A binder for this site has to cope with a surface of mixed chemistry. The target, a SiaC family regulatory phosphoprotein domain-containing protein from Cytophagales, offers helices where tyrosines and a leucine lie between basic residues (Arg72, Lys83) and an acidic cluster (Glu103, Asp107, Glu110, Asp111). All structures and binding changes described here were computed rather than measured.

The target sequence: MDTLYLEATKYTPEVKLDADKGIFELMGSMYPEYCEEFLQPVLAWFGVYRNRPNRETKVSIRLEYINTDCTRTLYNLFLTLKKIPNTRVVWLYPTEGGKDMKEMGEDYAEDLDLPFEIKNVGK

The starting 69-residue minibinder: MTEDEIGEEADKIARSYEGLSDEEIEEIMEYYIELLEENKDELGDEETIEDLRSYLRFLVRLILRRKRR

A model of the two together, with the target as the first chain:
């Protein structure tokens, strides 16, 4: 399966999806003007990946910022991941300024049957 | 009303729910959930409809948890 790499911008996260290496990462910030358009290629990638997934899939997400307007877009990503067997999410938040991101990860973790690990990464 | 329009209306409530009681929020979202079920034959994509219904249920819980904070 082809690798997906999206370079980070000020308003959208860096994306690294590589099934062969087992890398599934979204890192950065997600602003409301770009949520839906930005995630379409990510959702499409996982839509193909779910046909022949790895035995285990660990998706690492670290968002320094995400607006409430992105709630549905991110929920749809997690619904897509939930359909992939043996998939879990590691939601990373920083110690400094990370309270809002921690709480947002907890909101998703409480309502989804998808395994979530909420993890502090120090900074 | 399209599935996209229903999603947009639900998102508007999640952004601004001041003045709505817990019961009003639940009733509004249940109305939209029922609209999705009633129009599923016209909408065509069963998976997308079920995902949106799941999202609306998530939004109710999210809003009510945030009101308690």
């Amino acid at each position: 399966m082809d690798t997906l790499y999206l370079e980070a911008t000020k308003y959208t996260p860096e994306v690294k999806l590589d099934a062969d290496k087992g890398i599934f990462e979204l890192m950065g910030s997600m602003y409301p003007e770009y949520c839906e358009e930005f995630l379409q290629p990510v959702l499409a990638w996982f839509g193909v990946y779910r046909n022949r997934p790895n035995r285990e899939t660990k998706v690492s997400i670290r968002l320094e910022y995400i607006n409430t307007d992105c709630t549905r877009t991110l929920y749809n990503l997690f619904l897509t991941l939930k359909k992939i067997p043996n998939t879990r999410v590691v939601w990373l938040y920083p110690t400094e300024g990370g309270k809002d991101m921690k709480e947002m990860g907890e909101d998703y973790a409480e309502d989804l049957d998808l395994p979530f690990e909420i993890k502090n990464v120090g900074k | 009303m399209t599935e996209d329009e229903i999603g947009e209306e639900a998102d508007k409530i999640a952004r601004s729910y001041e003045g709505l009681s817990d019961e009003e929020i639940e009733e509004i979202m249940e109305y939209y959930i029922e609209l999705l079920e009633e129009n599923k034959d016209e909408l065509g994509d069963e998976e997308t409809i079920e995902d949106l219904r799941s999202y609306l249920r998530f939004l109710v819980r999210l809003i009510l948890r945030r009101k308690r904070r």

The starting design met the target mainly through its third helix, with help from its first. A script chose the swaps, making each variant from the best design so far, the template.

## Positions 51 and 55

Swapping aspartate 51 to asparagine and tyrosine 55 to phenylalanine, both in the binder's third helix, improved predicted binding. Asn51 still lay against the target's Leu79 but gave up a salt bridge to Lys83. Phe55 kept the packing on the target's Thr71, Arg72 and Tyr75, without tyrosine's hydrogen bond to the Arg72 backbone. Lost contacts do not explain a gain, and neither swap could be credited alone. This became the template.

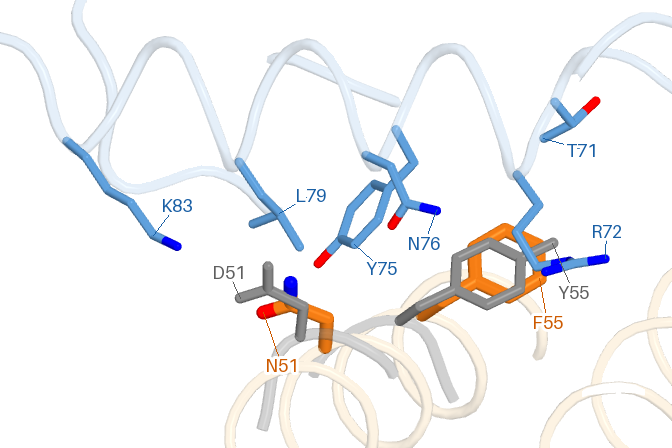
The swaps at 51 and 55 (old side chains gray, new orange) beside the target's Arg72, Tyr75, Leu79 and Lys83 (blue). The close-ups each come from a single predicted structure, whose polar contacts are dashed; the text goes by what most predictions agree on, which may be fewer bonds.

## Position 55

Changing phenylalanine 55 to valine gave a far looser predicted binder than the template. No reliable bound arrangement emerged. Valine was probably too short to replace a ring spanning the target's Thr71, Arg72 and Tyr75.

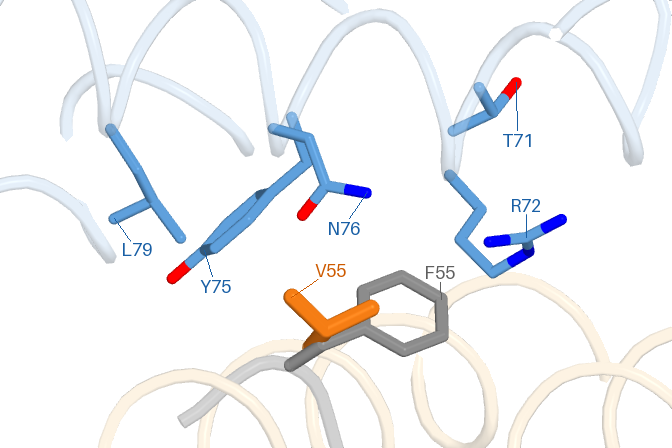
Phenylalanine 55 to valine, near the target's Thr71, Arg72 and Tyr75.

## Positions 47 and 62

Following glutamate 47 to valine and leucine 62 to methionine in the third helix, the target was predicted to be bound much worse. Val47 lost the salt bridge to the target's Lys83, while Met62 packed on Asp107 as leucine had. The binder's Asp11 and Arg15 also lost their bridges, suggesting a wider disturbance that could have come from either swap.

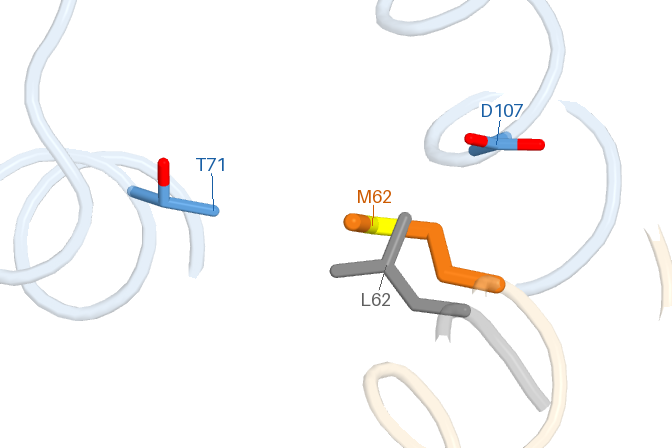
Leucine 62 to methionine, near the target's Thr71 and Asp107.

## Positions 11 and 65

With aspartate 11 to asparagine and arginine 65 to lysine, predicted binding went down sharply. In the first helix, neutral Asn11 lost the salt bridge to the target's Arg72. In the third, Lys65 still paired with the target's Asp107 but no longer with Glu110. Either loss may have mattered.

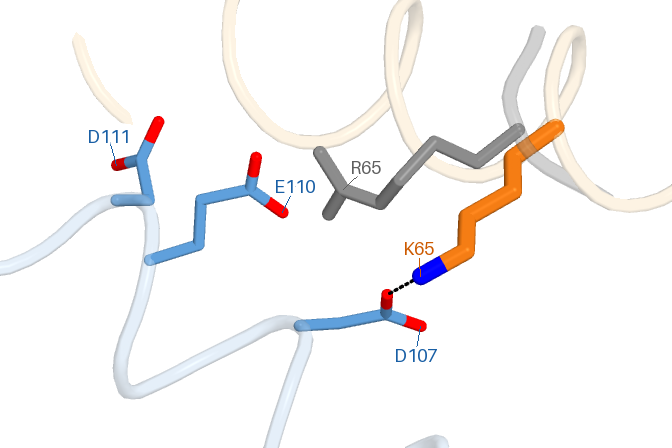
Arginine 65 to lysine, facing the target's Asp107, Glu110 and Asp111.

## Position 7

When the first helix took on glycine 7 to isoleucine, the result was a large loss of predicted binding. Isoleucine packed on the target's Arg72, which glycine had only grazed, but the binder's Ser54 lost its hydrogen bond to Tyr75 and its Arg66 lost the bridge to Asp107. The bulk may have nudged the binder out of position.

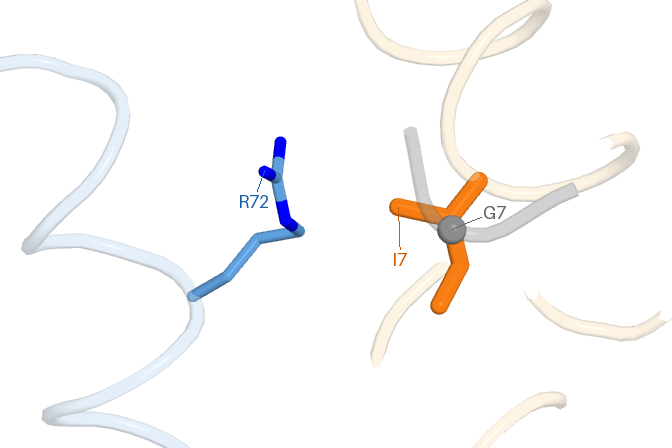
Glycine 7 to isoleucine, next to the target's Arg72.

## Position 14

Alanine 14 to leucine, also in the first helix, produced a tighter predicted binder. Alanine had scarcely reached the target's Thr68, whereas leucine packed on both Thr68 and Thr71. Threonines offer methyl groups, so the longer side chain plausibly filled a gap with nonpolar contact. This variant became the template.

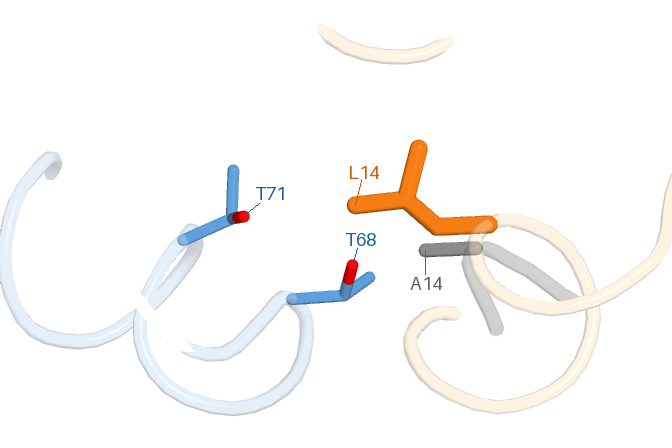
Alanine 14 to leucine, beside the target's Thr68 and Thr71.

## Position 60

After valine 60 to leucine, the target was predicted to be bound about as well as before. Neither side chain at this third-helix position made lasting contact with the target, which likely explains the indifference. The template kept valine.

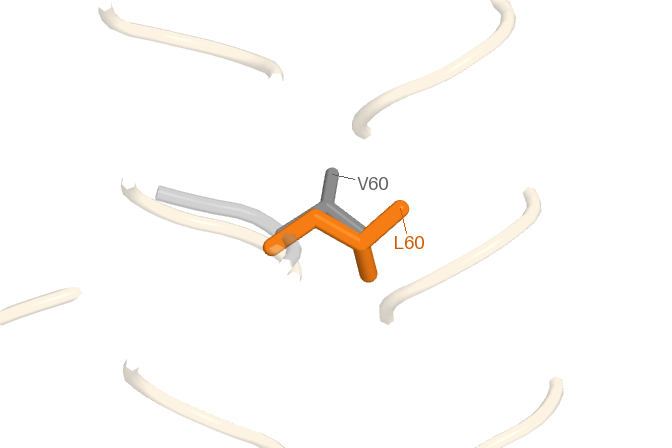
Valine 60 to leucine, with no target residue close enough to draw.

## Position 54

With serine 54 to glutamate in the third helix, predicted binding roughly stayed put. Serine had hydrogen-bonded to the target's Tyr75, while glutamate only brushed Tyr75 and Leu79. That bonding was apparently dispensable, but with no gain the template kept serine.

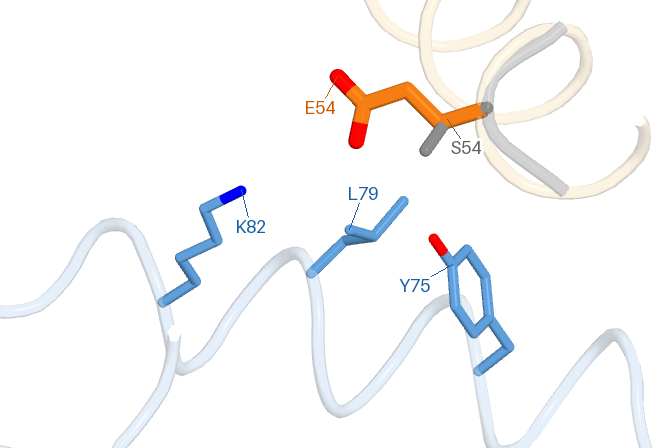
Serine 54 to glutamate, near the target's Tyr75, Leu79 and Lys82.

## Position 8

Taking glutamate 8 to lysine in the first helix brought a steep fall in predicted binding. Glutamate had sat just within reach of the target's Arg72, and lysine paired with the target's Glu36 instead. The binder's Asp11 lost Arg72 to its Asp4, and its Leu14 came off both threonines. Reversing the charge near an arginine seems to have shifted the helix.

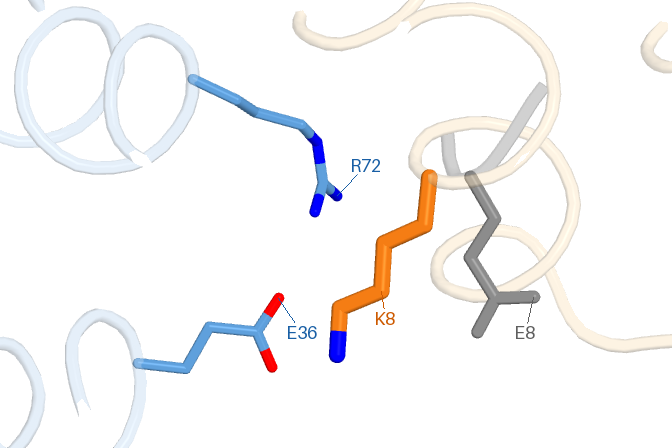
Glutamate 8 to lysine, with the target's Glu36 and Arg72.

## Positions 7 and 14

Combining glycine 7 to valine with leucine 14 to alanine gave a much weaker predicted binder. Ala14 gave up the packing on the target's Thr68 and Thr71. Val7 pressed on the target's Arg72, which paired with the binder's Glu3 and Asp4 in place of Asp11. Earlier variants had counted against both alanine at 14 and bulk at 7, so both swaps probably contributed.

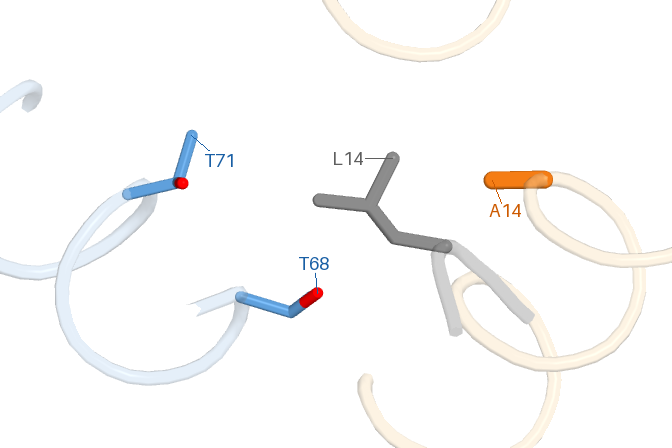
Leucine 14 to alanine, beside the target's Thr68 and Thr71.

## Positions 8 and 54

Following glutamate 8 to lysine together with serine 54 to glutamate, the target was predicted to be bound far worse. The complex could not be modelled with confidence. Since Glu54 alone had been tolerated and Lys8 alone had not, the lysine was the likelier cause.

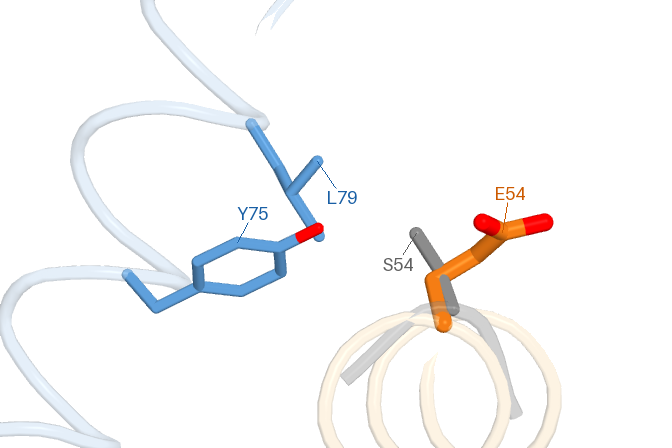
Serine 54 to glutamate in this double variant, near the target's Tyr75 and Leu79.

## Position 65

With arginine 65 to tyrosine, predicted binding dropped heavily. Arginine had bridged the target's Asp107 and Asp111, hydrogen-bonded to the Asp107 backbone and rested on Glu110. Tyrosine only skimmed Asp107. This acidic patch seems to suit arginine's positive charge and broad, hydrogen-donating tip.

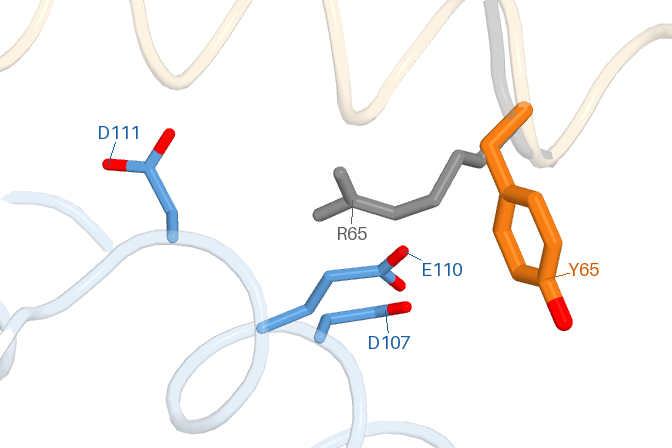
Arginine 65 to tyrosine, facing the target's Asp107, Glu110 and Asp111.

## Positions 54 and 66

Giving the third helix serine 54 to proline and arginine 66 to isoleucine caused a large predicted loss. No dependable placement was found. Proline tends to break helices, and isoleucine cannot keep Arg66's salt bridge to the target's Asp107, so either could have been responsible.

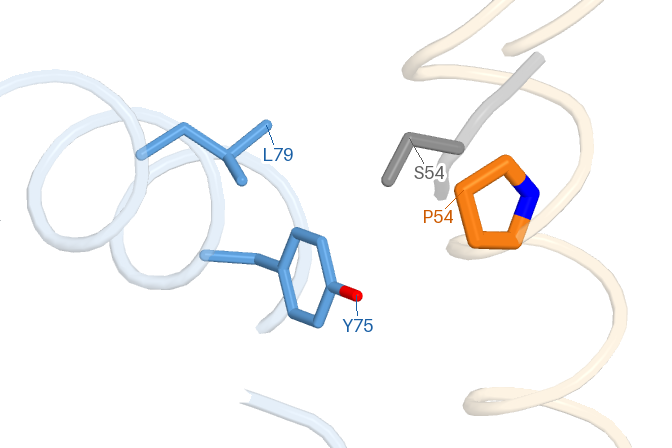
Serine 54 to proline, near the target's Tyr75 and Leu79.

## Position 58

Phenylalanine 58 to serine yielded a far looser predicted binder, whose position on the target was uncertain. The ring, midway along the third helix, had packed against the target's Tyr75, Tyr108 and Asp111. Small, polar serine presumably left that space empty.

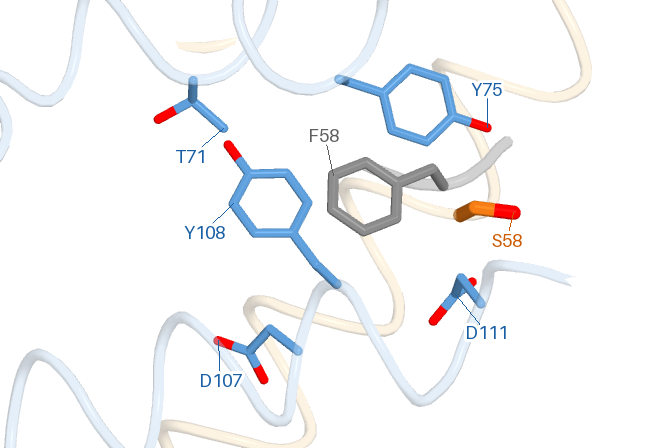
Phenylalanine 58 to serine, overlaid on the template's pose near the target's Tyr75, Tyr108 and Asp111.

## Position 55, alongside Leu14

After phenylalanine 55 to valine on the current template, the target was predicted to be bound much worse. Again no convincing complex formed. The binder's Leu14 evidently could not make up for losing the ring's packing on the target's Thr71, Arg72 and Tyr75.

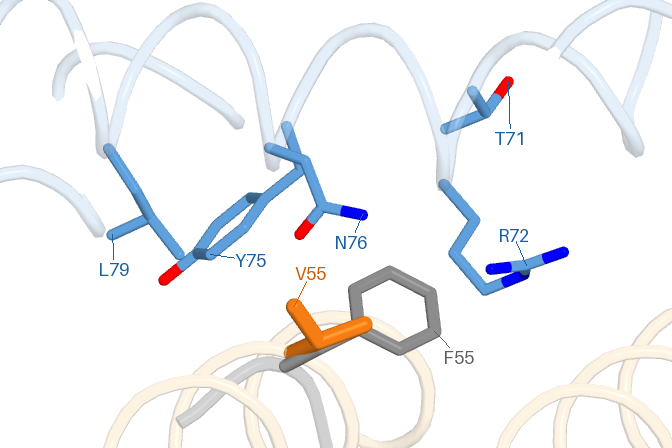
Phenylalanine 55 to valine, with the target's Thr71, Arg72, Tyr75 and Leu79.

## Position 8, with aspartate

With glutamate 8 to aspartate, predicted binding hardly moved. Aspartate formed a salt bridge with the target's Arg72, which glutamate had only approached, yet this brought no clear benefit. Given the lysine result, charge appeared to matter more here than length. The template kept glutamate.

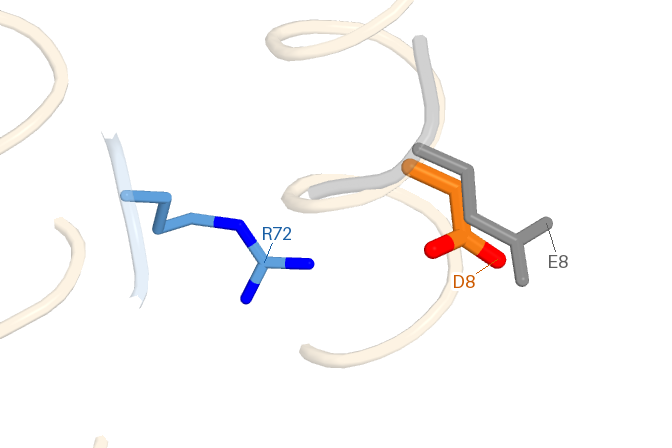
Glutamate 8 to aspartate, next to the target's Arg72.

## What this target wants

The best design carried aspartate 51 to asparagine, tyrosine 55 to phenylalanine and alanine 14 to leucine. Its interface was modelled with confidence, and its predicted binding was far better than at the start.

Its sequence: MTEDEIGEEADKILRSYEGLSDEEIEEIMEYYIELLEENKDELGDEETIENLRSFLRFLVRLILRRKRR

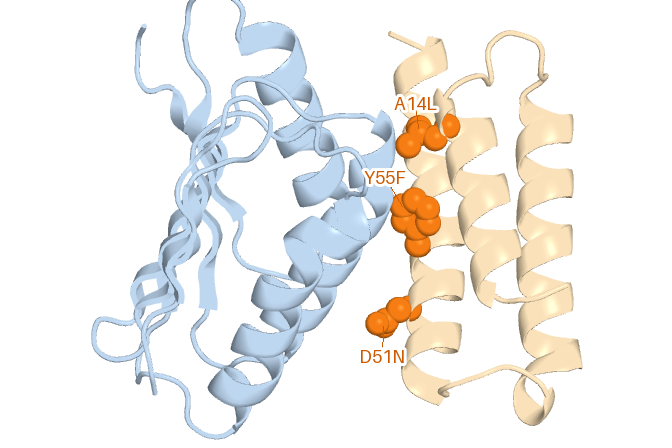
The final complex, with the target pale blue, the binder pale orange and the changed side chains as orange spheres.

The predictions favor a nonpolar center on the binder: aromatic rings at 55 and 58 around the target's Tyr75, and leucine at 14 against its Thr68 and Thr71. Asn51 and Leu62 flank the rings, though neither was tested alone.

Around that center, they favor complementary charge, most clearly the binder's Arg65 on the target's acidic cluster, where its Arg61, Arg66 and Arg69 also sit. The best design also paired its Asp11, Arg15 and Glu47 with the target's Arg72, Asp69 and Lys83, respectively, although no swap isolated those pairs.

They favor keeping position 7 tiny and position 8 acidic, while 54 tolerated glutamate and 60 tolerated leucine. The things to avoid are shrinking either ring, replacing Arg65, and crowding the target's Arg72 with bulk or positive charge.